# Substitutions in a minibinder against a Streptomyces cobalamin-pathway enzyme

The target was cobalt-precorrin 5A hydrolase / precorrin-3B C17-methyltransferase from an unclassified Streptomyces, possibly a single domain of it.

Target sequence: MLADAPRSAHLGTLVVGVGASRGVCADEVAGLVLEVLREAGLPVGAVAELVTVAPKVREPGIVGAAARLGLPLRAHPAEVLARVAVPHPSGAALAALGTPSVAEAAALVGGGQLLVPKRKSRPRDGHPSMATCALVRRPVGTVA

Starting binder: SSEEFIELSNDLFADGQYEALAEVYRKVIAAGTDPEKLAGIARFLRLIKREAPKQYREFMRILRQ

Structure prediction before any mutation:
């Protein structure tokens, strides 16, 4: 199943970073991305790409969410993400280990302004969240 | 508090950072001095064992390395 039309990564100004547990369903990931865009008051059409960490680039729930949203998916090695500076460091990973969340680091790897910090998905009561998402507006003229 | 530690646990779990979560857990268990964090570990492990058993088995394998 393909998006209605492919989008050029060069036209959007937003980058969405995504993290997930293995086995997350595509609805959970896509729903979270849409919730984060809604929180920011921004359309999915302004998103240039989804970004994640290299081990997750083939995760079916993430791949499926990207396909459903009509967005390209990019990934970076974990060691690259570990060095990304977060302008407002918060969240469990930084507080516990001094490392940024995958979602925030992936969104910020190309620089830019963090518009929505890491959010967890909200599955049905009693189930753990299995996806994270953050939203960045990338700097003018920066690619990758 | 144990509630804050459970929130940390789910943050790392949802982010897919099982190695990082295991490292945190190993340090807390080895120290053995923080009953709120130990209670949080037990509660989160029970939650994922019940609700996400495949992910629980994967995490426990990593934790015990």

All structures and outcomes here are computed predictions, and none was verified by measurement.

## 1. R61E

Arg61, in the binder's fourth helix, had no steady contact with the target. With R61E, binding was expected to stay about level with the starting design. Glu61 made no steady contact either, which probably explains why reversing the charge mattered so little. Arg61 stayed.

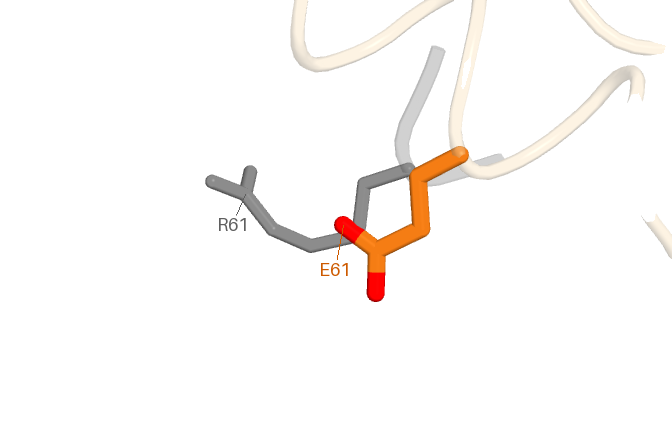
R61E, with the old side chain gray and the new one orange; target residues, blue in these close-ups, are too distant to appear here. In every panel, a dashed line is a polar contact in that particular model; the text counts only contacts that most of the models share.

## 2. A14T

Ala14, in the binder's first helix, made backbone hydrogen bonds with the target's Ala20 and Ser21 and nestled against its Lys120 and Ser129 to Ala131. For A14T, we expected far weaker binding than the starting design's. The variant could not be placed reliably, suggesting that this enclosed spot lacked room for a branched side chain. Ala14 stayed.

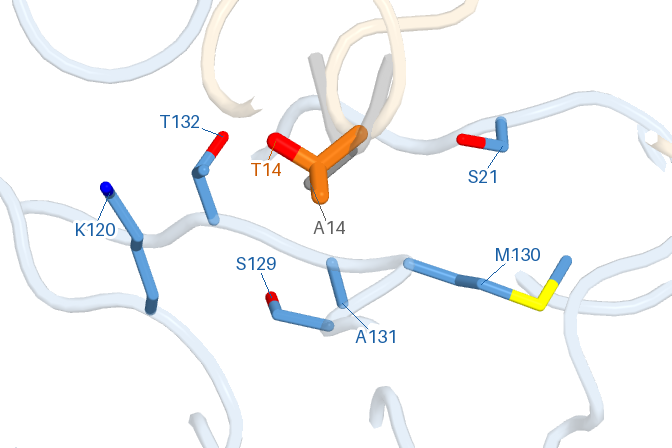
A14T with the target's Ser21, Lys120 and Ser129 to Thr132.

## 3. E7Q

Glu7, in the binder's first helix, formed a salt bridge with the target's Lys120. Relative to the starting design, E7Q was predicted to bind about the same. Gln7 hydrogen-bonded to the same lysine, so a neutral polar partner seemed sufficient. The substitution was not carried forward.

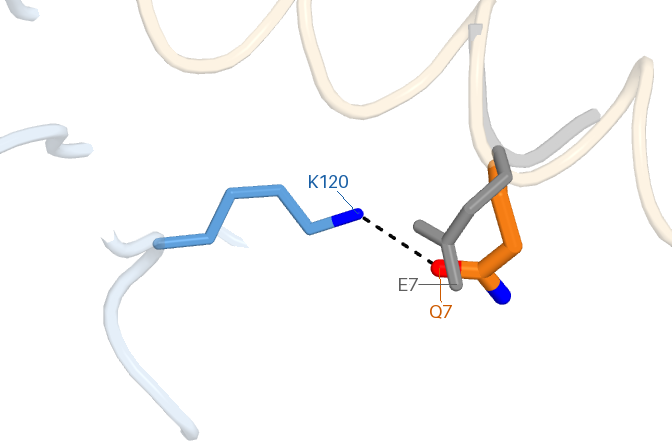
E7Q with the target's Lys120.

## 4. D15S

Asp15, in the binder's first helix, hydrogen-bonded to the target's Thr132 and to the backbone of its Val102 and Ala103. Against the starting design, D15S was predicted to leave a far poorer binder. No dependable bound arrangement emerged. Serine, short and uncharged, probably could not bridge these partners as the carboxylate had. Asp15 stayed.

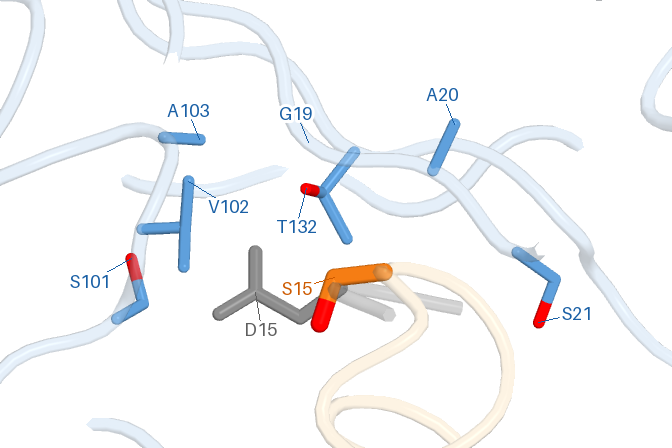
D15S, laid onto the earlier design's pose, with the target's Gly19 to Ser21, Ser101 to Ala103 and Thr132.

## 5. D11E

Asp11, in the binder's first helix, formed salt bridges with the target's Lys118 and Lys120. For D11E, predicted binding was lower than the starting design's. Glu11 kept the Lys118 bridge and hydrogen-bonded to the target's Ser90, but only rested against Lys120. The extra methylene likely moved the charge away from its place between the lysines. Asp11 stayed.

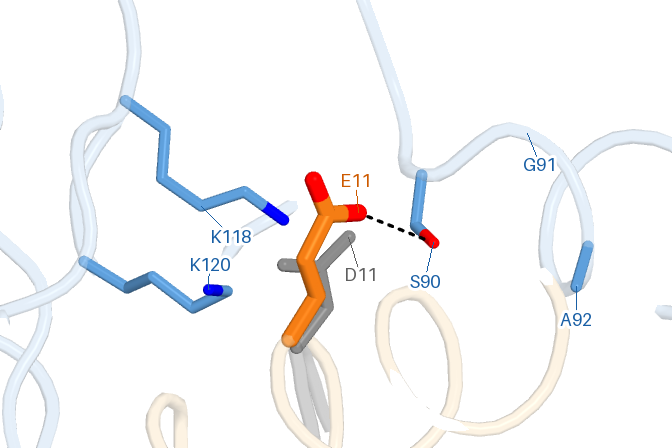
D11E with the target's Ser90 to Ala92, Lys118 and Lys120.

## 6. D15T, Q55D and E58S

These substitutions replaced the binder's hydrogen-bonding Asp15 and two fourth-helix residues. Gln55 had bonded to the backbone of the target's Arg22 and touched its Met130, while Glu58 had a salt bridge with Arg22. According to the prediction, the trio made the binder far worse at holding the target. Its position on the target was uncertain. Given D15S, losing Asp15 was a plausible cause, though not an isolated one. None was kept.

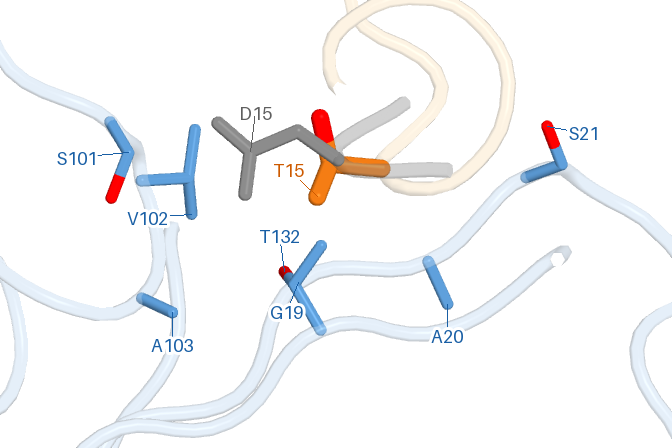
D15T, laid onto the earlier design's pose, with the target's Gly19 to Ser21, Ser101 to Ala103 and Thr132.

## 7. L8F, D11N and F13W

In the binder's first helix, Leu8 lay against the target's Ala92, Asp11 paired with its lysines, and Phe13 met its Pro128 and Ser21. With all three substitutions, binding was expected to fall far below the starting design's.

Phe8 only grazed the target's Ser90, and Asn11 hydrogen-bonded to Lys120 but formed no salt bridge. Trp13 contacted the target's Ser21 and Met130 but left Pro128. Lost charge and added bulk could both have contributed, and all three were dropped.

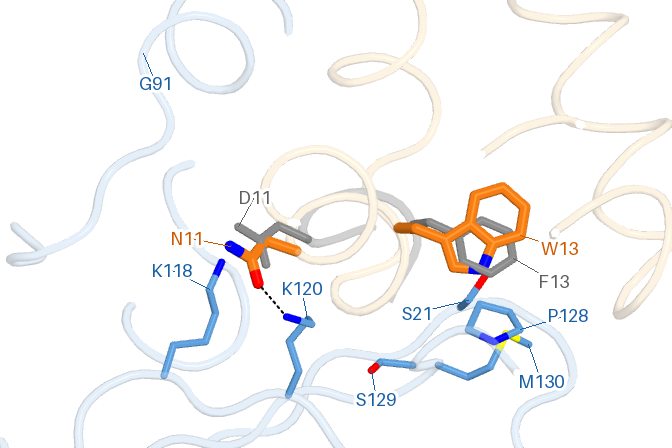
D11N and F13W with the target's Ser21, Lys118, Lys120 and Pro128 to Met130.

## 8. N10Q

Asn10, in the binder's first helix, touched the target's Lys120 and Ser129 and hydrogen-bonded to the Ser129 backbone. For N10Q, we expected stronger binding than the starting design's.

Gln10 kept only the Lys120 contact, while the binder's Asp15 gained a backbone hydrogen bond with the target's Ala20. The helix may have settled differently, but the contacts did not clearly explain the gain. This variant became the best design so far.

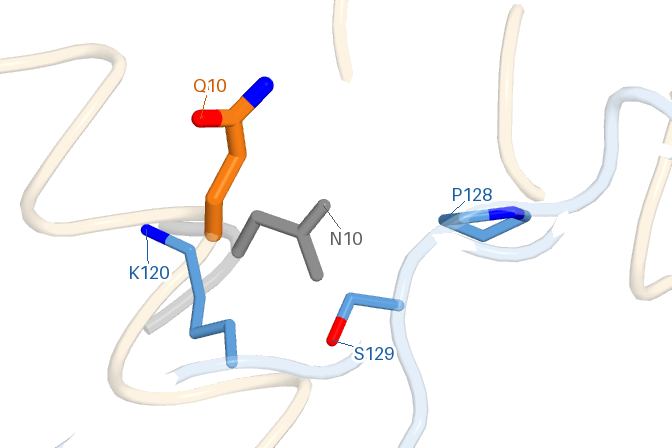
N10Q with the target's Lys120, Pro128 and Ser129.

## 9. L12D, Q17N and L47I

The binder's Leu12 brushed the target's Thr99, and its third-helix Leu47 brushed the target's Gly126 and Pro128. Gln17, in the binder's first loop, bonded to the target's Pro100 backbone and leaned on Val102. Relative to the best design so far, this variant was expected to bind far worse.

Asp12 hydrogen-bonded to the backbone of the target's Ala92 and Ala93, but Asn17 lost its hydrogen bond and Ile47 only skimmed Gly126. The shorter amide, or a charge in nonpolar surroundings, may have been costly. None was kept.

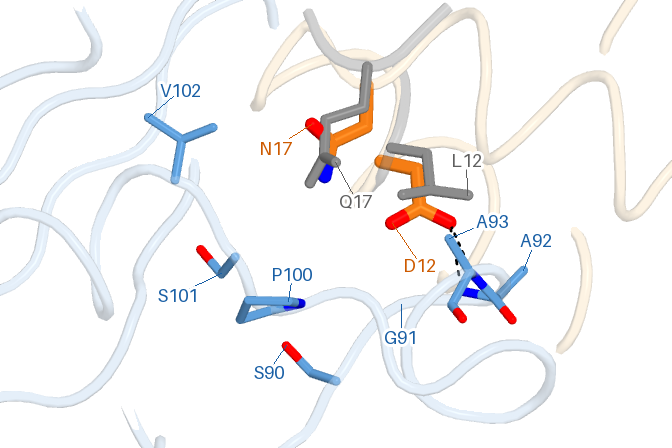
L12D and Q17N with the target's Ser90 to Ala93 and Pro100 to Val102.

## 10. Q17L

The binder's Gln17, bonded to the target's Pro100 backbone, was now replaced alone. Against the best design so far, Q17L was predicted to leave a poorer binder. Leu17 still touched the target's Val102 but could not hydrogen-bond, and the binder's Ala14 and Asp15 lost their backbone bonds to the target's Ala20. The amide probably helped seat this region, and Gln17 stayed.

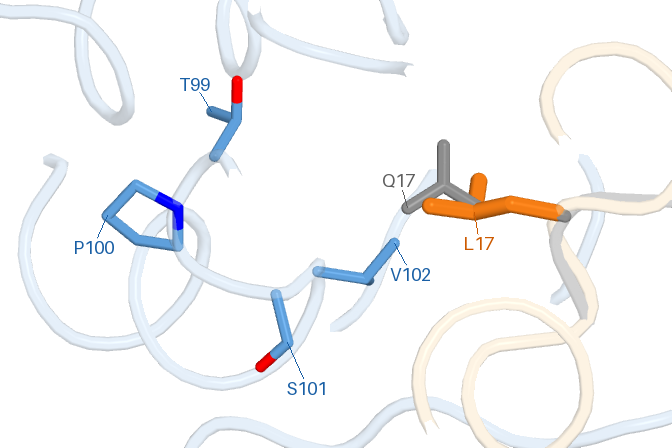
Q17L with the target's Thr99 to Val102.

## 11. A14Q

The binder's Ala14 still lay against the target's Lys120, Ser129 and Met130, with backbone bonds to its Ala20 and Ser21. For A14Q, predicted binding was far lower than for the best design so far. No reliable complex emerged. Flexible glutamine apparently fitted no better than threonine, pointing to size as the problem. Ala14 stayed.

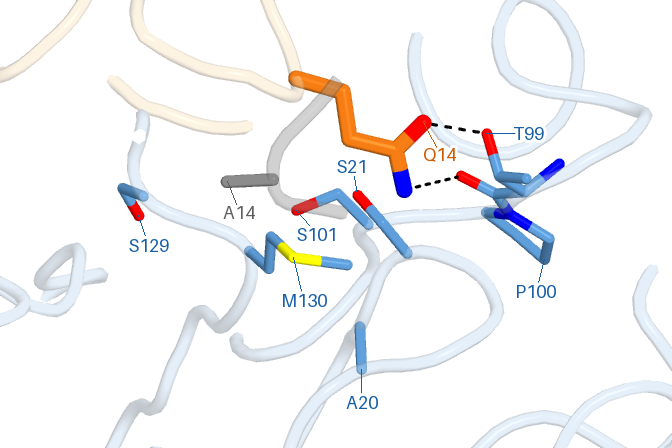
A14Q with the target's Ala20, Ser21, Thr99 to Ser101, Ser129 and Met130.

## 12. L8S, D15N and A52I

The binder's Leu8 rested on the target's Ala93 and Leu94, and Asp15 bonded to its Ala20, Val102 and Thr132. Ala52, in a binder loop, grazed the target's Pro128. According to the prediction, this variant held the target far less well than the best design so far.

Ser8 touched only Leu94, and of position 15's hydrogen bonds Asn15 kept just the one to Thr132. Ile52 added contact with the target's His127, Pro128 and Met130, apparently too little to compensate. All three were dropped.

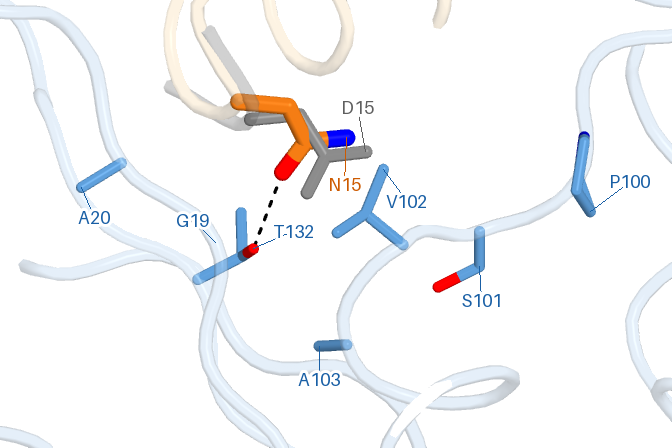
D15N with the target's Gly19, Ala20, Pro100 to Ala103 and Thr132.

## 13. L8K, E51D and E58Q

The binder's Leu8 touched the target's Ala93 and Leu94, its third-helix Glu51 lay along the target's Gly126 to Pro128, and its Glu58 paired with the target's Arg22. With these substitutions, binding was expected to drop far below the best design so far.

Lys8 made no steady contact, Asp51 no longer reached Gly126, and Gln58 touched Arg22 without a salt bridge. The losses may have added up, and none of the substitutions was kept.

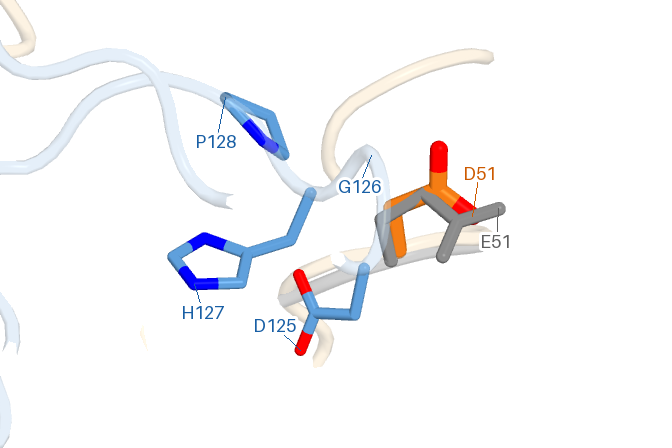
E51D with the target's Asp125 to Pro128.

## 14. L8V, D15N and A20F

Alongside Leu8 and Asp15, this variant replaced the binder's own Ala20, a second-helix residue lying against the target's Thr99. We expected far weaker binding than for the best design so far. The binder could not be positioned with confidence. Losing the carboxylate or crowding by phenylalanine might have been responsible, and the variant was set aside.

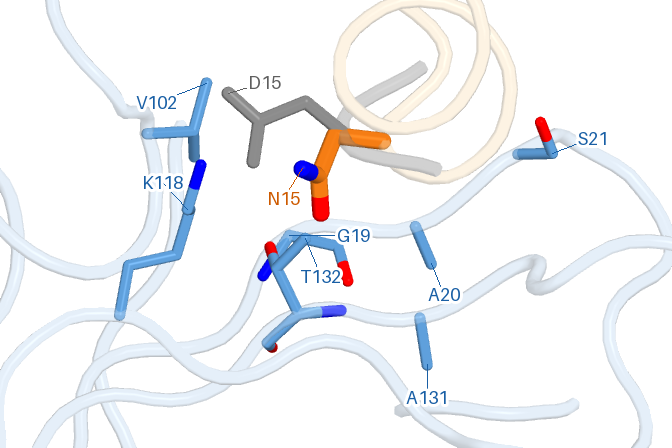
D15N, laid onto the earlier design's pose, with the target's Gly19 to Ser21, Val102, Lys118, Ala131 and Thr132.

## 15. F13H, K54D and Q55D

The binder's Phe13 touched the target's Pro128 and bonded through its backbone to Ser21. In the binder's fourth helix, Lys54 had no steady contact, while Gln55 met the target's Arg22 backbone and Met130. Relative to the best design so far, this variant was predicted to bind better.

His13 kept phenylalanine's contacts and added hydrogen bonds to Ser21 and the target's Ser129 backbone. Asp54 reached Arg22, while Asp55 kept only Met130. A polar ring and more negative charge near the arginine were both plausible benefits, but neither was tested alone. All three substitutions joined N10Q in the best design so far.

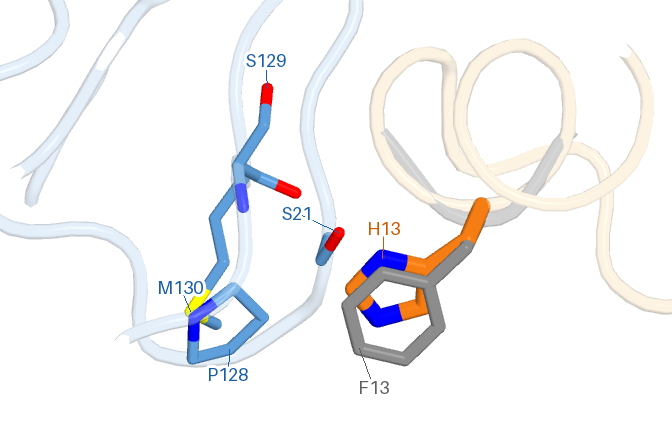
F13H with the target's Ser21 and Pro128 to Met130.

## 16. Q17V, R50M and A52S

The binder's Gln17 now bonded to the target's Thr99 and touched Val102, its Arg50 skimmed the target's Gly126, and its Ala52 met the target's Met130. Against the best design so far, this variant was predicted to be a far poorer binder.

Val17 made only glancing contacts, and Met50 and Ser52 no steady ones. The binder shifted, gaining a salt bridge from its Glu19 to the target's Lys56 but losing Gln10's hold on the target's Lys120. As with Q17L, removing the amide may have contributed. None was kept.

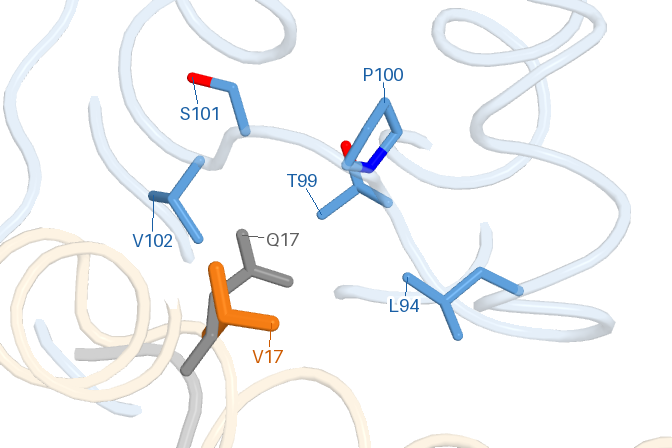
Q17V with the target's Leu94 and Thr99 to Val102.

## 17. A14Y

The binder's Ala14 remained backbone-bonded to the target's Ala20 and enclosed by its Lys120, Ser129 and Met130. For A14Y, predicted binding was far lower than for the best design so far. No trustworthy placement was found, consistent with a site too tight for any of the larger residues tried. Ala14 stayed.

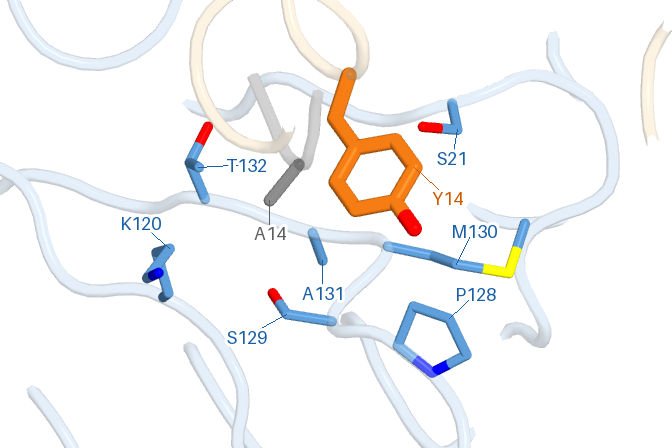
A14Y with the target's Ser21, Lys120 and Pro128 to Thr132.

## 18. D15N

The binder's Asp15 hydrogen-bonded to the target's Ser101 and Thr132 and to the backbone of its Val102 and Ala103. According to the prediction, D15N alone made the binder far worse at holding the target than the best design so far.

Asn15 kept the Ser101 and Thr132 bonds but lost those to the backbone. Backbone NH groups at the start of a helix favor a negatively charged acceptor, which probably explains why asparagine fell short despite its similar shape. Asp15 stayed.

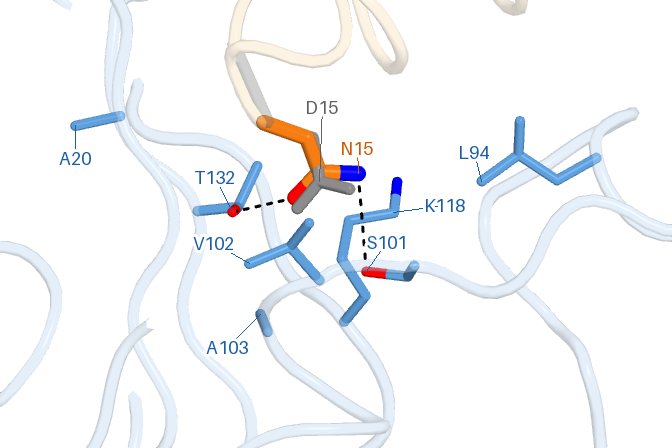
D15N with the target's Ala20, Leu94, Ser101 to Ala103, Lys118 and Thr132.

## The resulting design

The best design overall came from variant 15 and carried N10Q, F13H, K54D and Q55D. It was predicted to bind far better than the starting design, with a confidently modelled interface.

Final binder: SSEEFIELSQDLHADGQYEALAEVYRKVIAAGTDPEKLAGIARFLRLIKREAPDDYREFMRILRQ

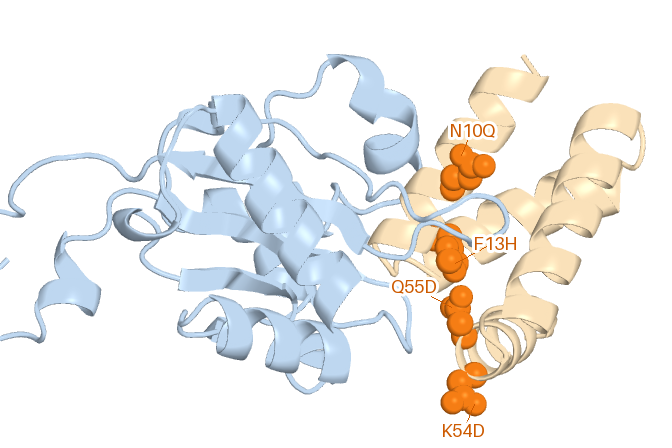
The final complex, with the target pale blue, the binder pale orange and the side chains that differ from the start as orange spheres.

## What this target wants

The predictions favored a binder anchored by the end of its first helix. Ala14 supplied a small side chain that let the backbone approach the target's Ala20, and Asp15 supplied a carboxylate for the target's Val102 and Ala103 backbone. Beside them, the binder's short, acidic Asp11 suited the target's Lys118 and Lys120, Gln10 was preferred to asparagine, and Gln17 offered a hydrogen bond to the target's loop at Thr99 and Pro100. Position 7 accepted an acid or an amide, and position 61 either charge.

The binder's His13, between the target's Ser21 and Pro128, was favored as a set with Asp54 and Asp55, which lay by the target's Arg22 and Met130. The binder's Leu8, Glu51 and Glu58 also held contacts, but were changed only in combinations, so their individual worth remained uncertain.

The predictions argued against enlarging the binder's Ala14, neutralizing Asp15, lengthening Asp11 or making Gln17 nonpolar.